# Minibinder against glutamine--fructose-6-phosphate aminotransferase

The target is glutamine--fructose-6-phosphate aminotransferase [isomerizing] from an Oscillospiraceae bacterium, possibly a single domain of it.

Target sequence: MLLSDTEKIKPFAETANSSGYICFIGRGLDYCTAMEASLKLKEISYIPCEAYAAGELKHGTISLIDKDSLTVALCGFNELKSKTVSNVNEVKARDGKIITVADSDADIIIPETMDLFTPMLEIIPMQLLAYYTALSRGCPIDKPRNLAKSVTVE

Starting binder: QFEERIKKLKESQKEVIELNAKVKEKGEKPSPKEVKRALKFVFSDLDDHSSGRLVDAILRAWRQ

Predicted structure:
Amino acid sequence: MLLSDTEKIKPFAETANSSGYICFIGRGLDYCTAMEASLKLKEISYIPCEAYAAGELKHGTISLIDKDSLTVALCGFNELKSKTVSNVNEVKARDGKIITVADSDADIIIPETMDLFTPMLEIIPMQLLAYYTALSRGCPIDKPRNLAKSVTVE
Amino acid sequence: QFEERIKKLKESQKEVIELNAKVKEKGEKPSPKEVKRALKFVFSDLDDHSSGRLVDAILRAWRQ
């Protein structure tokens, strides 16, 4: 994704806004990024969303995938990319909506990088996705309803 | 504001891209200290509650 071109994210945020369930998947470091992306989107948009290691998308988790769901697949960790793409195909077989993130051949393109830096390049478009999704739902971005202060510790 | 947060995110992405280009140009694996500094810079404007776990996971992976 180009640094200055946020217009490419807005259609994906509209898809997320119209989805009843959102799943972030990734393998290796992409799973760590998926966890962060899921938390941010949930906190500011209130859409039910989860993060899974892509190999855990079987059994009970796959039953949540249908035409009303969106799966965001982080495929930037090139060492495991082919396995993540296989999981994307499983989601498509269930009529699930898909957004892919990778350095090539994906819906959201990040610059090519070494695998260690992938989370830093992936997290930016994921934060943009969360912000635009919350905006389209009318949620306050600067003062999320459930952010950070849910528990006071003595 | 919203636009200000987007601008900061774009600046963070630019910093990571520049670091990545420097690493590729030199052909050298960055040190753990360089990675930690880059991670702190990129995540300084993100939600502090979850960014620490991501930074820790990246650093653990780098040390392997």

The structures and binding effects described here may be plausible, but all are computed and none is measured.

## The binder's helices and the loop before helix 3

The first mutant combines V16A in helix 1 with I58T in helix 3. The binder's Val16 rests on the target's Met120 and Leu121, and its Ile58 on Pro119. Predicted binding is about the same, so the starting binder remains the working design. Ala16 keeps only Met120, and Thr58 just grazes the target's Leu29 and Leu116, suggesting some tolerance for smaller side chains here.

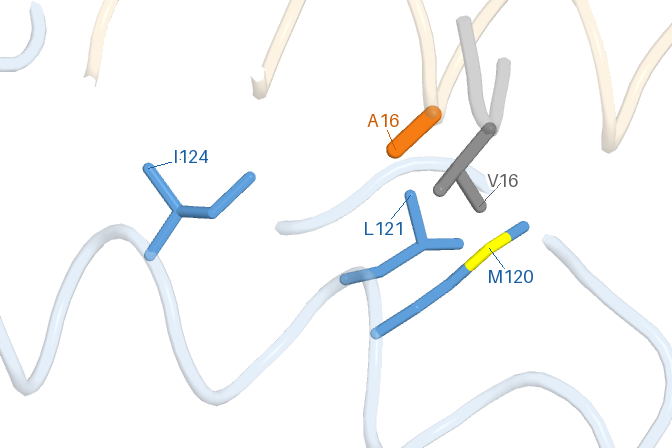
V16A near the target's Met120, Leu121 and Ile124, with the old side chain gray, the new one orange and target residues blue. Each close-up shows one of several predicted models, with close polar atoms joined by dashes; a bond that most other predictions lack is treated as absent in the text.

D48L and W62A replace a loop aspartate that has no steady contact and a helix 3 tryptophan lying on the target's Met114 and Leu116. This is a better predicted binder and becomes the working design. Leu48 lies against the target's Lys40, while Ala62 retains Leu116. Either the new nonpolar contact or the loss of a bulky ring could be responsible.

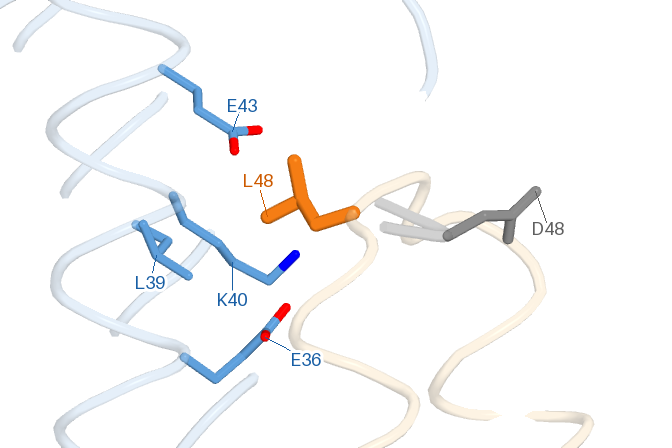
D48L near the target's Glu36, Leu39, Lys40 and Glu43, with the old binder laid onto the new pose.

Next come V23M, V42M and S50R. Val23 in helix 1 touches the target's Phe117, Val42 in helix 2 touches Met120, and the loop's Ser50 hydrogen-bonds to Glu36. The prediction hardly moves, and the working design stays. The binder's Met42 adds the target's Ile124, but Met23 only brushes Met114. Arg50 forms salt bridges with the target's Glu36 and Glu43 while approaching the like-charged Lys40, so gains and costs may cancel.

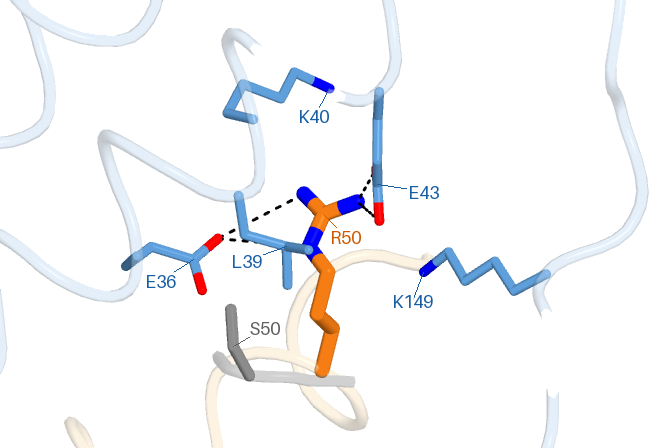
S50R among the target's Glu36, Leu39, Lys40, Glu43 and Lys149.

## The target's surface from Pro111 to Ile124

V42W and I58W put tryptophans where the binder meets the target's Met120 and Pro119, respectively. The result is a poorer predicted binder and is not kept. Trp42 spreads over the target's Met120, Ile123 and Ile124. Trp58 covers Leu116, Phe117 and Met120 and hydrogen-bonds to the Leu116 backbone. These additions do not explain the decline, though contacts made by the binder's Ile17, Asn20 and Leu48 are lost.

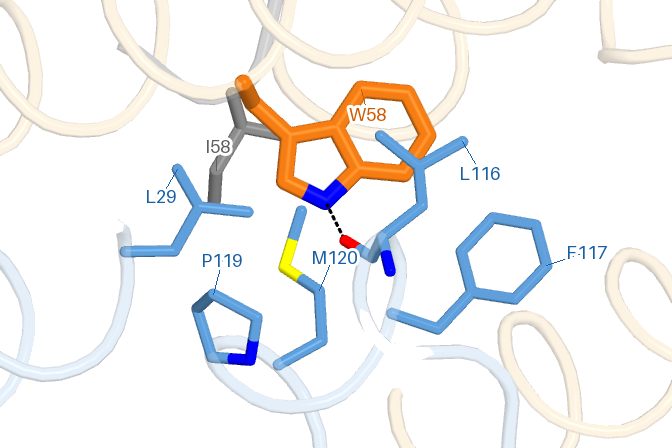
I58W beside the target's Leu29, Leu116, Phe117, Pro119 and Met120.

Another mutant pairs L19F, at a helix 1 contact with the target's Phe117, with I58T, at the Pro119 contact. It too is a poorer predicted binder, and is set aside. Phe19 finds no new partner, and Thr58 only skims the target's Leu29, Leu116 and Pro119. Thinner packing may contribute, but I58T was tolerated earlier in different company, so it cannot take the blame alone.

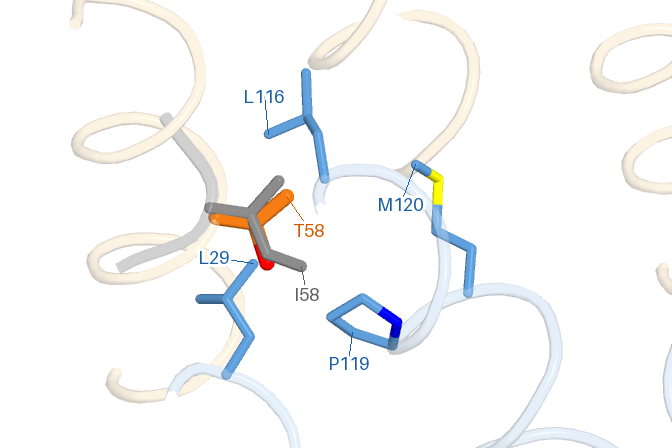
I58T with the target's Leu29, Leu116, Pro119 and Met120.

Q13M, V42K and A62I alter all three helices. The binder's Gln13 touches the target's Leu2 and Leu3 and hydrogen-bonds to the Leu3 backbone, while Val42 meets Met120 and Ala62 meets Leu116. Predicted binding is poorer, and the changes are dropped. The pose shifts, Met13 touches the target's Leu3 and Ile124 without the hydrogen bond, and Ile62 still reaches only Leu116. Lys42 makes no lasting contact, plausibly because a charge suits this greasy patch badly.

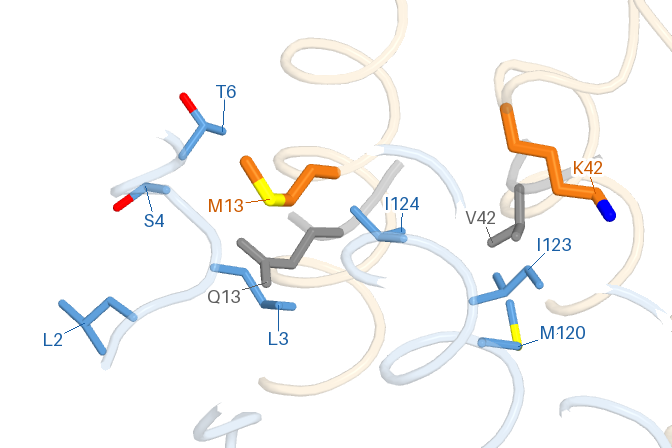
Q13M and V42K near the target's Leu2, Leu3, Met120, Ile123 and Ile124.

I17Y and N20Q both enlarge helix 1 residues. Ile17 sits against the target's Leu2 and Pro111, and Asn20 against Thr113 and Phe117, with a hydrogen bond to the Met114 backbone. The pair makes a poorer predicted binder, leaving the working design as it is. Tyr17 loses the Leu2 contact, and Gln20 hydrogen-bonds to Thr113 instead. Longer side chains may fit this target loop less well.

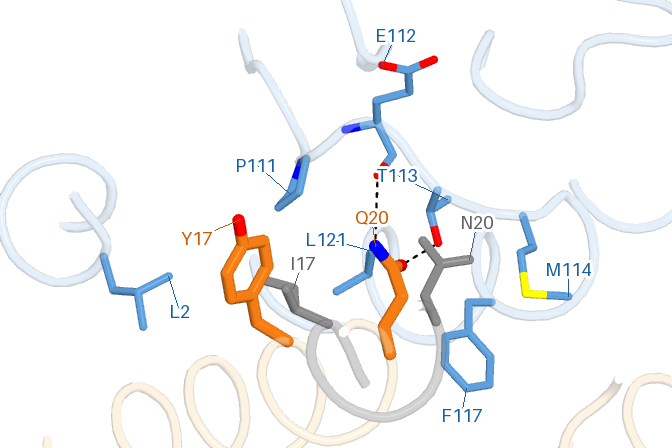
I17Y and N20Q by the target's Leu2, Pro111, Thr113, Met114 and Phe117.

## The binder's loops and the helix carrying the target's Glu36

P30Y and S50Y introduce tyrosines into the binder's loops, where Pro30 touches the target's Met114 and Phe117 and Ser50 bonds to Glu36. This mutant is a poorer predicted binder and goes no further. Tyr30 trades Phe117 for Leu116. Tyr50 reaches the target's Leu39 and hydrogen-bonds to Glu43, and its backbone bonds to Glu36. Losing proline's rigidity, or contacts at binder positions 17, 48 and 54, may outweigh those gains.

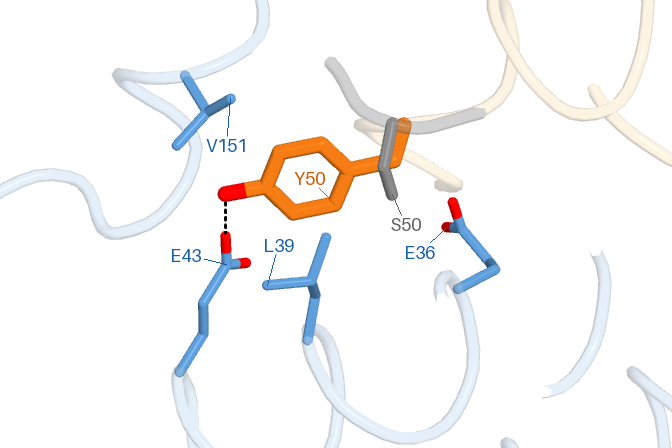
S50Y near the target's Glu36, Leu39, Glu43 and Val151.

V42F enlarges the binder's contact with the target's Met120, and L54N replaces a helix 3 leucine lying across the target's Cys32, Thr33 and Glu36. The outcome is a far poorer predicted binder, which is discarded. No reliable pose emerges, so there are no new contacts to read. A polar amide may be a bad substitute for leucine's packing, or the ring at 42 may not fit.

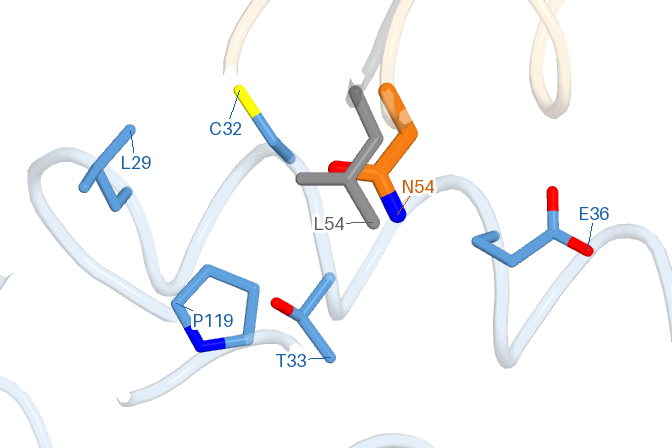
L54N with the target's Leu29, Cys32, Thr33, Glu36 and Pro119.

S50I and L54F replace the serine bonded to the target's Glu36 and the same leucine on Cys32, Thr33 and Glu36. Together they give a far better predicted binder, now the working design. Phe54 keeps the leucine's partners and adds the target's Pro119, whereas Ile50 has only glancing contact with Glu36 and Lys40. A ring spanning two target helices is an attractive explanation, although neither change is tested alone.

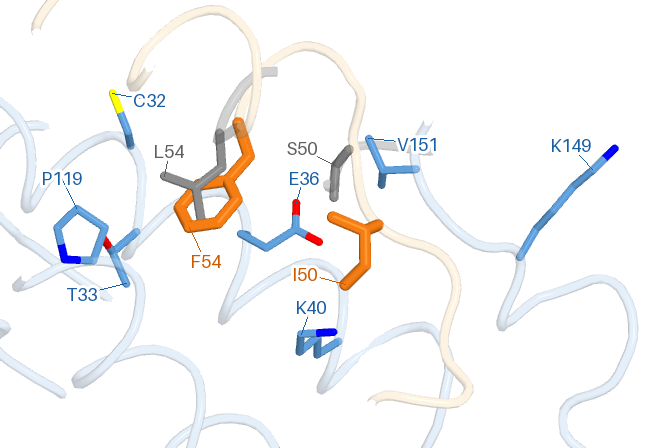
L54F and S50I near the target's Cys32, Thr33, Glu36, Lys40 and Pro119.

## Along helix 1 and its neighbors

The next mutant carries N20V, A38G and V42L. The binder's Asn20 touches the target's Thr113 and Phe117 and bonds to the Met114 backbone. In helix 2, Ala38 meets Phe117 and Met120, and Val42 meets Met120. It is a better predicted binder, and all three changes are carried forward. Val20 keeps its partners without the hydrogen bond, Gly38 scarcely reaches Met120, and Leu42 extends to the target's Ile123 and Ile124. The binder's Phe54 also gains Ile123, so closer nonpolar packing probably helps.

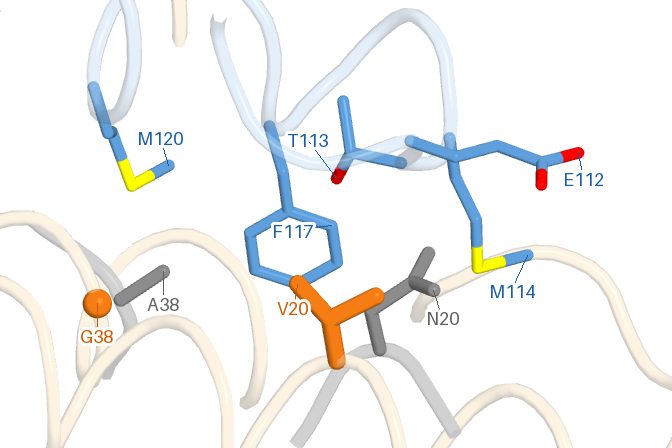
N20V and A38G beside the target's Glu112, Thr113, Met114, Phe117 and Met120.

K24G, G52I and A61M follow. Lys24 in helix 1 lies on the target's Thr113 and Met114. In helix 3, Gly52 has no steady partner and Ala61 touches the target's Leu29. This proves a far poorer predicted binder and is not adopted. Gly24 gives up nearly all the lysine's contact, Ile52 just grazes the target's Val151, and Met61 stays on Leu29. Glycine may loosen helix 1, and isoleucine may crowd helix 3.

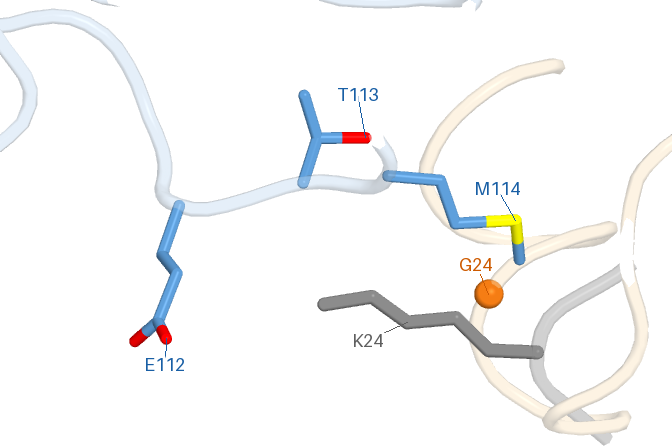
K24G next to the target's Glu112, Thr113 and Met114.

Q13F comes with the loop changes L48E and H49D. Gln13 touches the target's Leu2, Leu3 and Ile124 and bonds to the Leu3 backbone. The binder's Leu48 by now only brushes the target's Val151, and His49 rests on Leu147. A poorer predicted binder results, so the working design stands. Phe13 adds the target's Pro111 and Leu121 but loses Leu2 and the hydrogen bond, a possible cost shared with Q13M. Glu48 finds no stable partner, while Asp49 forms a salt bridge with the target's Lys40 and a hydrogen bond to Tyr131.

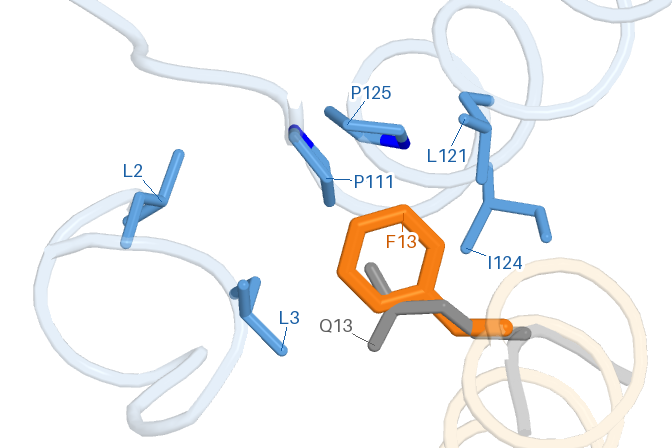
Q13F among the target's Leu2, Leu3, Pro111, Leu121, Ile124 and Pro125.

F2W, F43H and A61I make one change per helix. The binder's Phe2 nestles among the target's Tyr131, Tyr132, Leu135 and Ile141, Phe43 skims Val151, and Ala61 touches Leu29. Predicted binding is essentially unchanged, and so is the working design. Trp2 swaps the target's Tyr132 for Ala134, His43 has no regular contact, and Ile61 remains on Leu29. Either aromatic ring seems acceptable at position 2.

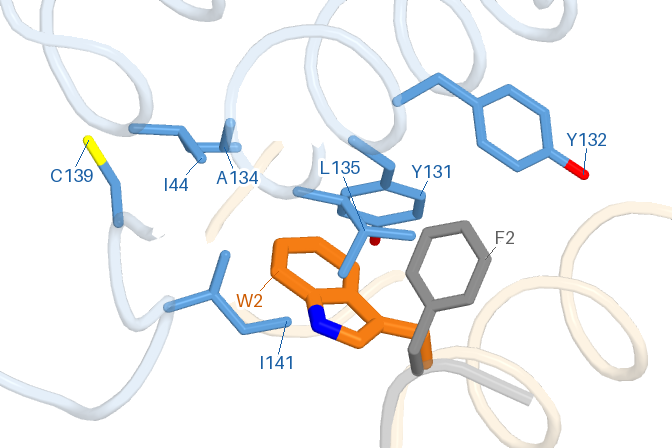
F2W near the target's Tyr131, Tyr132, Ala134, Leu135 and Ile141.

## Around the target's Glu36 and Asp142

K40G removes the binder's helix 2 contact with the target's Val153. Alongside it, F54D replaces the ring touching the target's Cys32, Thr33, Glu36, Pro119 and Ile123. The mutant is a far poorer predicted binder and is left behind. Gly40 makes no steady contact, Asp54 keeps only Cys32, and the binder's Ser51 loses its hydrogen bonds to Glu36. A small acid beside that glutamate is a likely liability, though the glycine may also destabilize its helix.

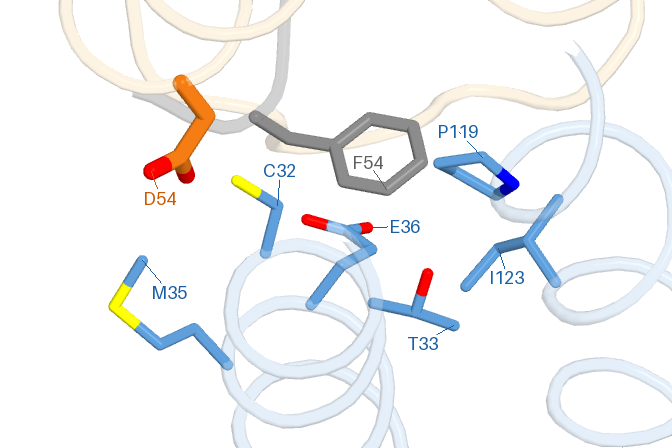
F54D with the target's Cys32, Thr33, Met35, Glu36, Pro119 and Ile123.

In the loop, L48F and S51I replace the leucine grazing the target's Val151 and the serine that hydrogen-bonds to Glu36 through both side chain and backbone. The binder is predicted to be poorer, and neither change is retained. Phe48 settles against the target's Glu36 and Ile123, but Ile51 makes only slight contact with Glu36 and Val151. The added packing may not repay the lost hydrogen bonds.

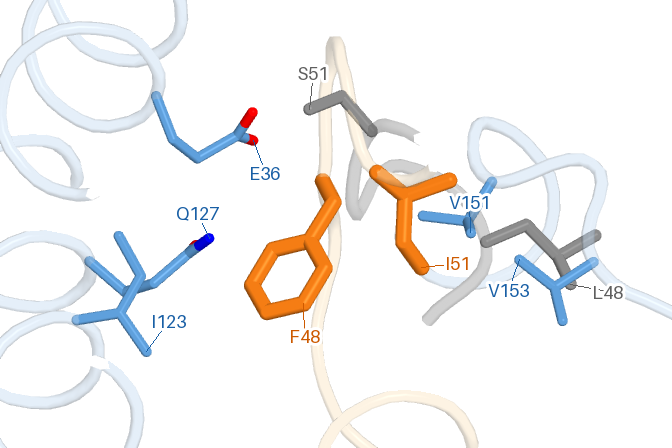
L48F and S51I near the target's Glu36, Ile123, Gln127, Val151 and Val153, with the old binder laid onto the new pose.

R5H and K24R both lie in helix 1. Arg5 touches the target's Tyr131 and Ile141 and forms a salt bridge with Asp142, while Lys24 lies on Thr113 and Met114. The mutant is neither a better nor a poorer predicted binder, and the working design holds. His5 trades the salt bridge for a hydrogen bond to Tyr131. Arg24 gains a salt bridge to the target's Glu112 and a bond to the Thr113 backbone, so the two changes may offset each other.

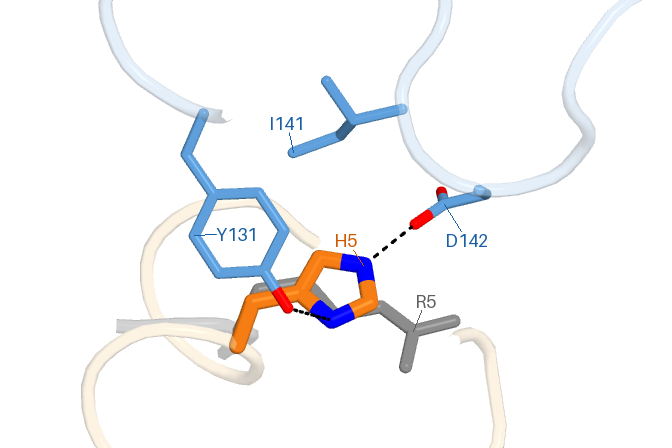
R5H beside the target's Tyr131, Ile141 and Asp142.

## The whole interface

The best design overall carries N20V, A38G, V42L, D48L, S50I, L54F and W62A. It is a far better predicted binder than the start, with a confidently modelled interface.

Final binder: QFEERIKKLKESQKEVIELVAKVKEKGEKPSPKEVKRGLKFLFSDLDLHISGRFVDAILRAARQ

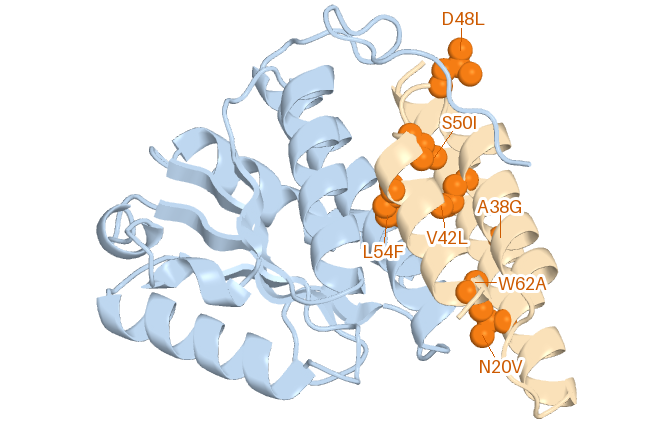
The final complex, with the target pale blue, the binder pale orange and side chains that differ from the start as orange spheres.

The predictions favor a largely nonpolar interface, although changes always come in groups, so each position's role is inferred. At binder position 54 they favor phenylalanine, spanning the target's Cys32, Thr33, Glu36, Pro119 and Ile123. At 42 they favor leucine against Met120, Ile123 and Ile124. Helix 1 does well with an aromatic at 2 by the target's Tyr131, medium-sized aliphatic residues at 17 and 20 along Pro111 to Phe117, and a long basic side chain at 24. Alanine suffices at 62.

The polar contacts that appear worth keeping are the binder's Gln13 to the target's Leu3 backbone and its Ser51 to Glu36. The predictions argue against small polar or acidic residues at 54, aromatics or lysine at 42, and possibly glycine at 24 or 40. Extra bulk and new salt bridges do not reliably improve predicted binding.